The target, a MoaD/ThiS family protein from Kocuria: MTVHYFAAAKAARGVETEELDISDLGNGSPTTLADVLAHLGSAHTEGRASGKTLTEVFARCTFLVDGTSSRREDAVPSTGRLDIMPPFAGG

The starting binder, a nanobody (VHH): QVKLEESGGGSVQAGGSLRLSCAASGHTYIALWMGWFRQVPGKEREGVARIYPDDGFAWYADSVRDRFTISQDNAKNTVYLQMNSLKLEDTAIYYCTLLVLISPPSYKYKNVWGQGTQVTVSS

A model of the two together, with the target as the first chain:
């Protein structure tokens, strides 16, 4: 699947997009959004441009899977698009 | 190598409770999640619960949500499954599992499984 990082998530990850193979993250059961987020947070612990970990940023994000808002417990497809969208925190 | 040692299985009457434990030992590892699967003989293994060490989030299958609770002891590399309000359909072999990161920069994972522990719920 293709992951797209916006705003603070892009700053914390250091890239705007990446390709991710999620097939093994569920260990034989359907991969959940929680599996993907845990993977991204554990695999990318460096490059904290904003002083926040990627996992800390995720706590306040909205997640779209192929344009549909998804919860951490929901299954995600092996193909498609994940958008990681932090809130627009006004000053 | 990482080993998993399960305990706490057994027989109980419907409506009763059991607590499963799974202790991980061996060399240092980074886990994506720790969790439990179950299998009724002749059927496919199904996920029951997962816990994610980084933030403590817990996932549950719909069939066990609100009856089972997964938790972890950070000091002992141990995960627990508290099973309450047990039903006949909860009868299965319960397997502890751990998804371990295989060395960077690859994001490949290796699954580690316990030996399984029988849970039998009777009327």
């Amino acid at each position: 699947m293709t992951v797209h990082y916006f705003a603070a998530a892009k700053a914390a990850r250091g890239v705007e997009t990446e390709e991710l193979d999620i097939s093994d993250l569920g260990n034989g059961s359907p991969t959940t959004l929680a599996d993907v987020l845990a993977h991204l947070g554990s695999a990318h612990t460096e490059g904290r441009a904003s002083g926040k970990t990627l996992t800390e940023v995720f706590a306040r994000c909205t997640f779209l899977v192929d344009g549909t808002s998804s919860r951490r417990e929901d299954a995600v497809p092996s193909t498609g698009r994940l958008d990681i969208m932090p809130p627009f925190a006004g000053g | 190598q990482v080993k998993l040692e399960e305990s706490g299985g057994g027989s109980v009457q419907a409506g009763g409770s059991l607590r499963l434990s799974c202790a991980a030992s061996g060399h240092t590892y980074i886990a994506l999640w720790m969790g439990w699967f179950r299998q009724v003989p002749g059927k496919e293994r199904e996920g029951v619960a997962r816990i994610y060490p980084d933030d403590g989030f817990a996932w549950y299958a719909d069939s066990v949500r609100d009856r089972f609770t997964i938790s972890q002891d950070n000091a002992k590399n141990t995960v627990y499954l508290q099973m309450n309000s047990l039903k006949l359909e909860d009868t299965a072999i319960y397997y502890c599992t751990l998804l371990v990161l295989i060395s960077p920069p690859s994001y490949k994972y290796k699954n580690v499984w316990g030996q399984g522990t029988q849970v039998t719920v009777s009327s």

The site comprises the target's loop from Asp24 to Thr32 and the helix that follows, from Ala34 to Ala43, with Arg72 and Glu73 at one edge. The nanobody meets it with all three CDRs and part of its framework. Numbering is sequential along each chain and follows no antibody scheme, and all mutations are in the binder. Every structure and binding change here comes from a computed assessment of the interface, and none is measured.

Leu99Asn, in CDR3, is predicted to be deleterious and is dropped. Leu99 rests against the target's Leu25 and Asn27. The variant cannot be placed reliably, so the loss of nonpolar packing is only a plausible cause.

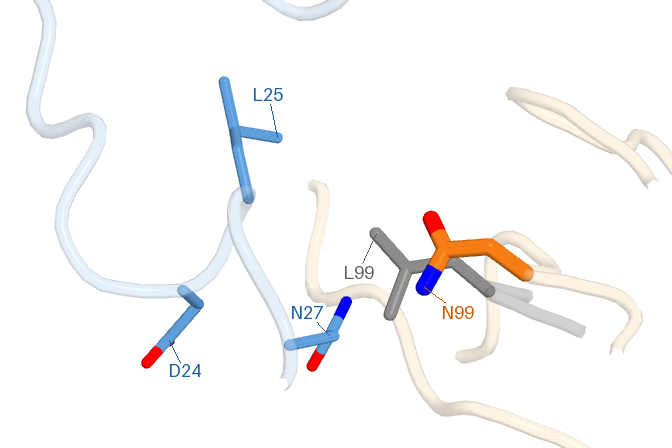
Leu99Asn, with the old side chain in gray, the new one in orange and target residues Asp24, Leu25 and Asn27 in blue. In every panel, a dashed line is a polar contact in that particular model; only those that persist from model to model count as bonds in the text.

With Arg50Glu and Asp54Ser, both in CDR2, predicted affinity is far lower, and the starting design stays. Arg50 forms a salt bridge with the target's Asp35 and hydrogen bonds to Ser29 and the Gly26 backbone, while binder Asp54 hardly reaches the target. No dependable pose emerges. Repulsion between glutamate and Asp35 is a likely factor, though the two mutations are not separated.

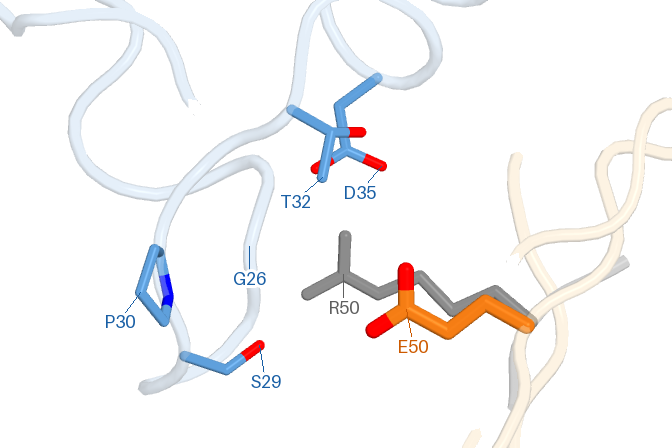
Arg50Glu, laid onto the earlier design's pose, near target Gly26, Ser29 and Asp35.

Leu32Glu, in CDR1, is predicted to be neutral and is not kept. Leucine lies against the target's Leu25, Ala38 and His39. Glutamate keeps the His39 contact, adds a hydrogen bond to it and touches target Ser42, which may offset the packing it gives up.

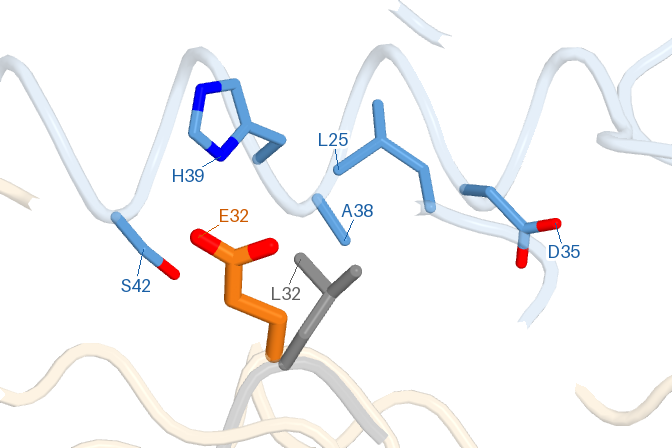
Leu32Glu beside target Leu25, Ala38, His39 and Ser42.

Leu32Phe together with Tyr109Ser makes the modelled interface deteriorate sharply, and both are discarded. In CDR3, Tyr109 covers the target's Leu25 and His39 and hydrogen bonds to the latter. The variant's binding mode is uncertain: serine may leave a gap, phenylalanine may crowd the helix, or both.

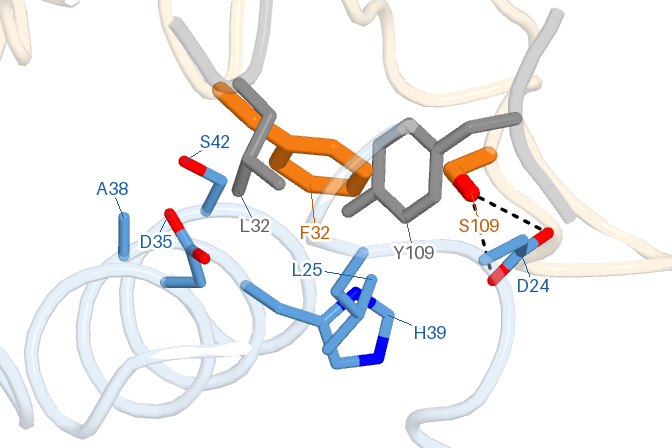
Leu32Phe and Tyr109Ser with target Asp24, Leu25, Ala38 and His39.

Asp54Leu, in CDR2, is predicted to be beneficial and gives the best design so far. Where aspartate only grazes the target's Gly41 and Thr55, leucine settles against both. A nonpolar side chain probably suits this uncharged patch because it costs less to remove from water than a carboxylate.

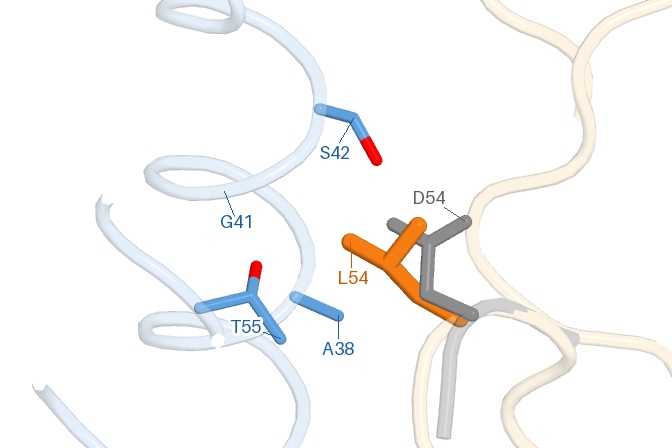
Asp54Leu near target Ala38, Gly41, Ser42 and Thr55.

Adding Leu99Phe and Tyr107Glu in CDR3 lowers predicted affinity greatly, so neither is retained. Leu99 contacts the target's loop, and Tyr107 lies across target His39, Ala43 and His44. With no trustworthy pose for the variant, excess bulk at position 99 and lost aromatic packing at 107 both remain possible causes.

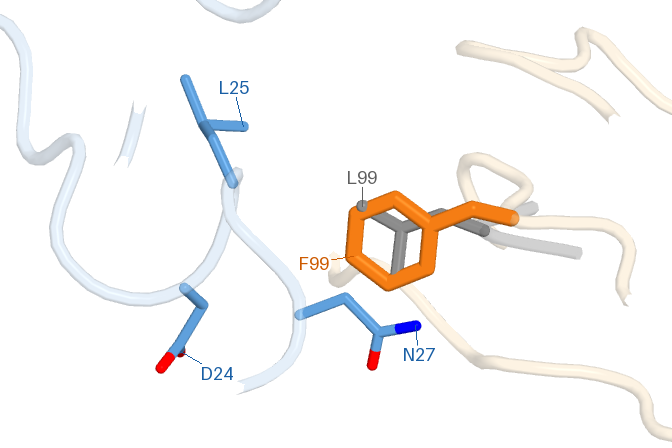
Leu99Phe with target Asp24, Leu25 and Asn27.

Leu99Asn, now in the design carrying Leu54, is predicted to be deleterious and is set aside. Asparagine trades packing against the target's Leu25 and Asn27 for hydrogen bonds to the backbone of Asp24 and Leu25, and binder Arg50 loses its bond to target Ser29. The new bonds may do little more than replace bonds to water.

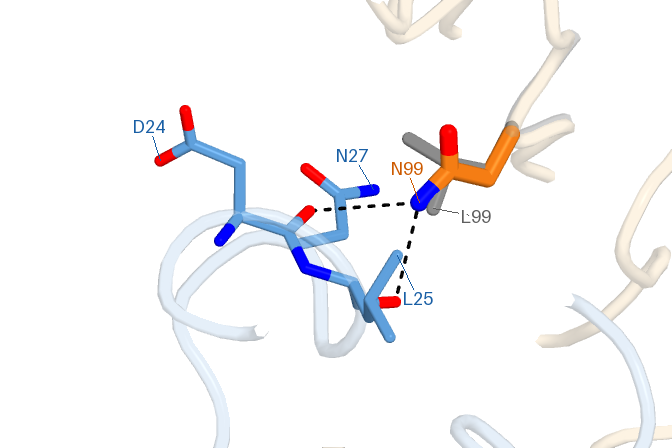
Leu99Asn beside target Asp24, Leu25 and Asn27.

With Ile30Arg in CDR1 and Asn111Ser in CDR3, the modelled interface improves, and both are carried forward. Ile30 has no consistent partner, whereas the longer arginine donates a hydrogen bond to the backbone of the target's Ser42. Ser111 only brushes target Asn27, to which Asn111 is hydrogen bonded. The arginine's reach is an appealing explanation, but this variant alone cannot assign the gain.

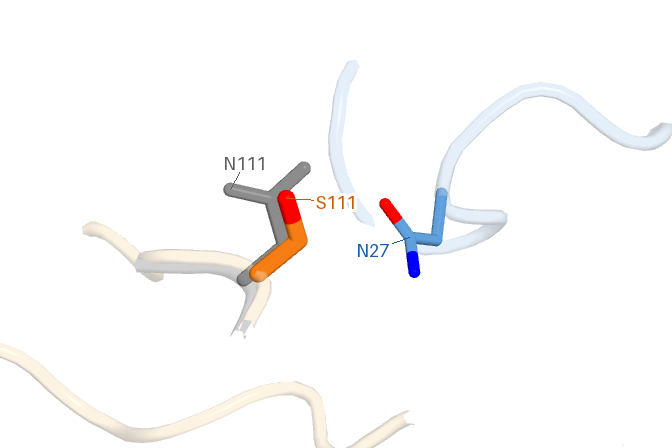
Asn111Ser next to target Asn27.

Tyr52Val in CDR2, paired with Ser111Asp, is predicted to be strongly deleterious and is rejected. Tyr52 sits on the target's Ala34, Asp35 and Ala38 and hydrogen bonds to Thr32 and Asp35. The variant has no well-defined pose. Valine probably cannot cover the same stretch of helix, and the new charge near target Asn27 may add to the cost.

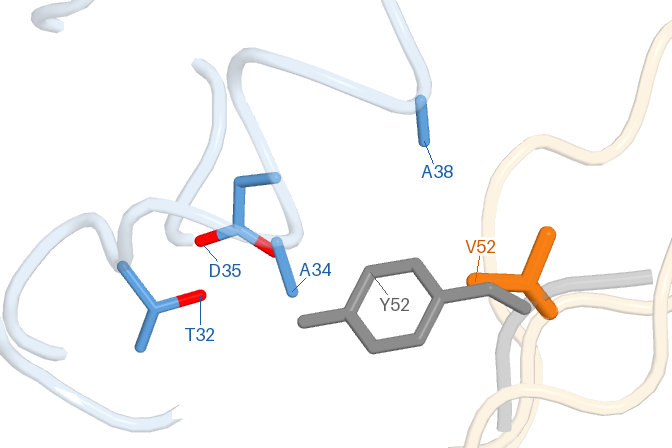
Tyr52Val, laid onto the earlier design's pose, with target Thr32, Ala34, Asp35 and Ala38.

Tyr52Phe leaves predicted affinity about the same, and tyrosine stays. Phenylalanine loses both hydrogen bonds but preserves the packing against the target's Ala34, Asp35 and Ala38. This suggests that the ring matters more than its hydroxyl.

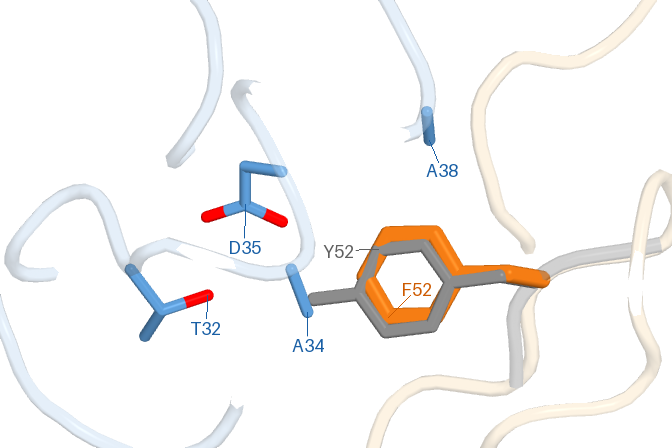
Tyr52Phe with target Thr32, Ala34, Asp35 and Ala38.

When Leu99Asn is made alongside the retained Arg30, Leu54 and Ser111, predicted affinity is lower, so leucine remains. Asparagine hydrogen bonds to the target's Asn27 and to the backbone of Asp24 and Leu25, and binder Leu98 and Tyr109 gain bonds to the same loop. Even this richer polar network does not seem to replace leucine's hydrophobic contact with Leu25.

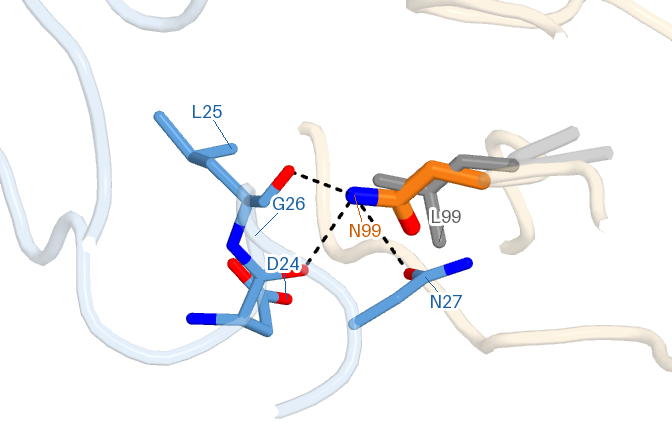
Leu99Asn along target Asp24, Leu25, Gly26 and Asn27.

Leu32Ile gives higher predicted affinity and joins the best design so far. Isoleucine keeps the target's Ala38 and His39 but lets go of Leu25, while binder Arg30, Leu54 and Leu101 all close onto target Ser42. Other contacts disappear, including hydrogen bonds from binder Trp59 and Tyr109. The β-branched side chain may seat the nanobody more snugly on the helix.

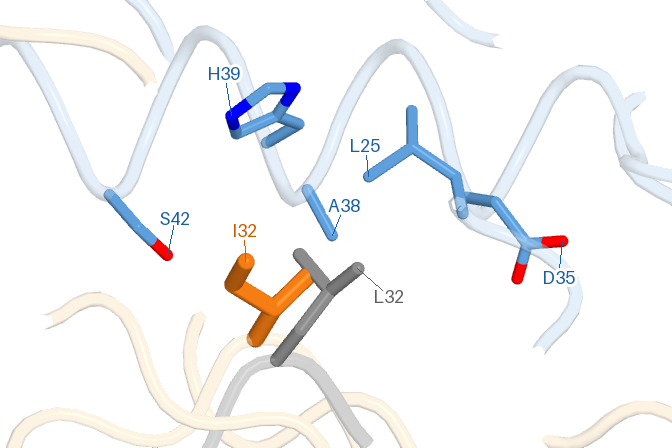
Leu32Ile among target Leu25, Ala38, His39 and Ser42.

Under Ile32Asn and the CDR3 mutation Pro104Ser, the modelled interface deteriorates severely, and the pair is dropped. Asparagine hydrogen bonds to the target's Ser42 but no longer leans on His39, and binder Leu101 and Tyr107 lose contacts with the helix. Position 104 is marginal to the interface either way. That points toward position 32, although removing proline could also loosen CDR3.

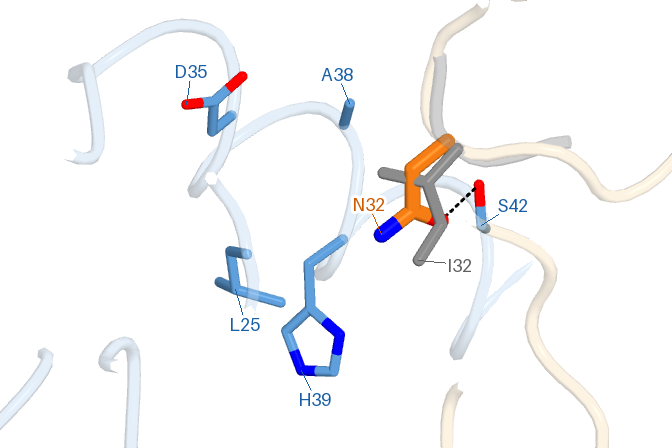
Ile32Asn near target Ala38, His39 and Ser42.

Arg30Ser is predicted to be deleterious and is not adopted. Serine makes no lasting contact, apparently being too short to replace arginine's hydrogen bond and packing at the target's Ser42. This supports a contribution from Arg30 itself to the earlier paired gain.

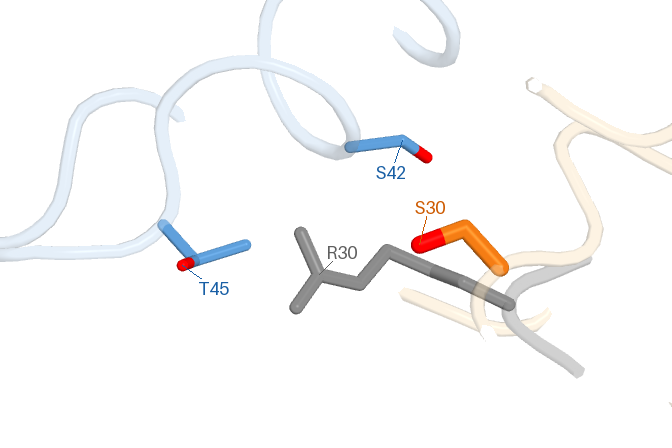
Arg30Ser with target Ser42 and Thr45.

Arg30Tyr lowers predicted affinity, so arginine stays. Tyrosine skims the target's Ser42 and Thr45 without making the backbone hydrogen bond. Size alone seems insufficient, and a flexible, positively charged donor probably suits the carbonyls at the end of this helix better.

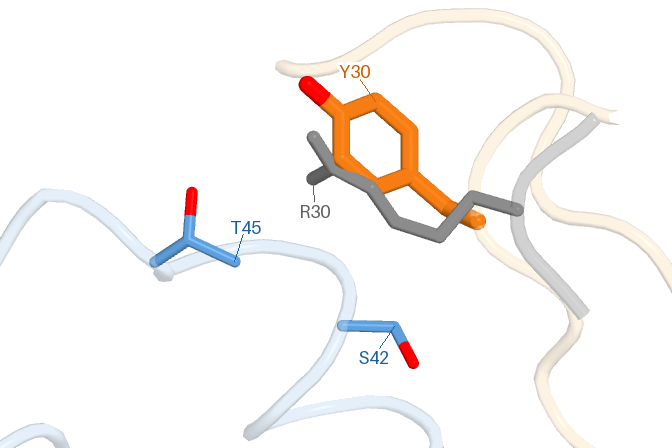
Arg30Tyr with target Ser42 and Thr45.

With Thr97Ile and Ser106Lys in CDR3, the modelled interface deteriorates, and neither is kept. Isoleucine lacks the hydroxyl that bonds to the target's Asn27, and lysine loses serine's faint contact with target Ala43. Binder Trp33 and Arg50 also give up loop contacts. A looser hold on that loop may be responsible, though neither mutation is tested alone.

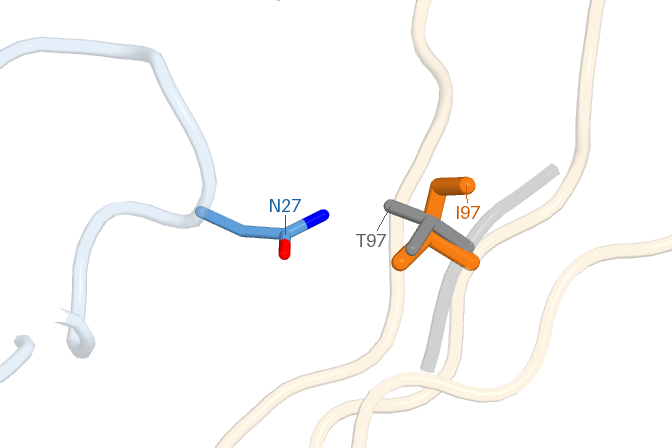
Thr97Ile next to target Asn27.

Ile32Val is predicted to be deleterious, leaving isoleucine in place. Valine, shorter by one carbon, still meets the target's Ala38 but not His39. Branching alone therefore seems inadequate: leucine, glutamate and isoleucine all reach His39, whereas valine and asparagine do not.

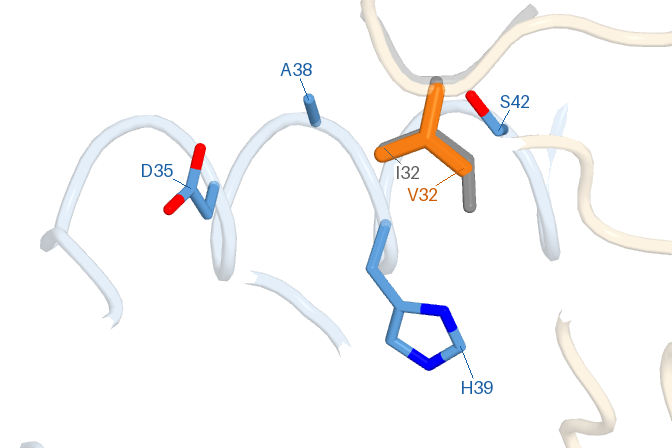
Ile32Val beside target Asp35, Ala38, His39 and Ser42.

Phe57Tyr in CDR2 combined with Leu99Arg gives far lower predicted affinity and is discarded. Tyrosine adds hydrogen bonds to the target's Glu73, and arginine gains backbone bonds and a salt bridge with target Asp24. However, position 99 stops packing against target Leu25, binder Trp33 loses its bond to that residue's backbone, and binder Phe37 leaves target Asn27. Arginine may disturb the fit around the loop, but the tyrosine's own effect is unknown.

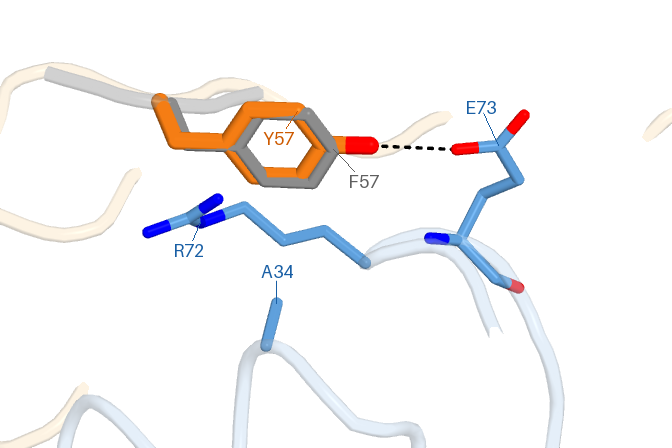
Phe57Tyr with target Ala34, Arg72 and Glu73.

Trp33Asn, in CDR1, is predicted to be deleterious and is not carried forward. Tryptophan spans the target's loop and helix, hydrogen bonding to the Leu25 backbone and Asp35 while lying against Gly26 and Asn27. Asparagine scarcely reaches either side, and binder Arg50 and Tyr52 lose hydrogen bonds too, suggesting that the indole also supports its neighbours.

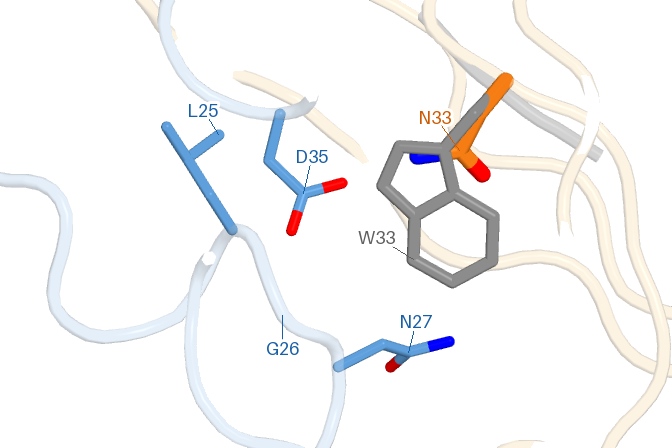
Trp33Asn with target Leu25, Gly26, Asn27 and Asp35.

The best design overall carries Ile30Arg, Leu32Ile, Asp54Leu and Asn111Ser. Its interface is modelled with confidence, and its predicted affinity is far higher than that of the starting design.

Its sequence: QVKLEESGGGSVQAGGSLRLSCAASGHTYRAIWMGWFRQVPGKEREGVARIYPLDGFAWYADSVRDRFTISQDNAKNTVYLQMNSLKLEDTAIYYCTLLVLISPPSYKYKSVWGQGTQVTVSS

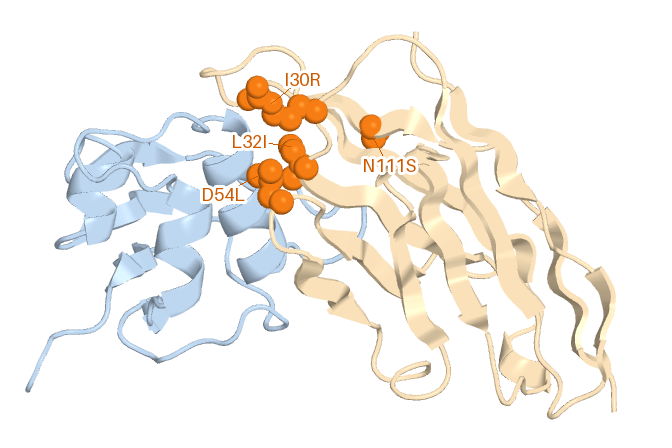
The final complex, with the target in pale blue, the binder in pale orange and side chains that differ from the start as orange spheres.

The predictions favor a binder that holds the target's loop and helix together. At the centre, binder Trp33 and Arg50 link the loop backbone to target Asp35, which appears to call for a large aromatic donor and a positive charge. Along the helix, the preferred binder residues are an aromatic ring at 52, with or without a hydroxyl, isoleucine at 32, leucine at 54 and arginine at 30. On the loop, they are leucine at 99 against target Leu25 and small polar side chains at 97 and 111, both of which hydrogen bond to target Asn27 in the final model. That model also keeps binder Tyr107 and Tyr109 around target His39, and binder Asp55, Phe57 and Trp59 at the edge formed by target Arg72 and Glu73.

The predictions disfavor asparagine at binder positions 33 and 99, valine at 32, and serine or tyrosine at 30. Paired mutations also caution, less directly, against an acid at 50, bulky residues at 99, and removing the rings at 52, 107 or 109. On this target, extra hydrogen bonds generally bring no predicted gain when they come at the expense of well-fitted nonpolar packing.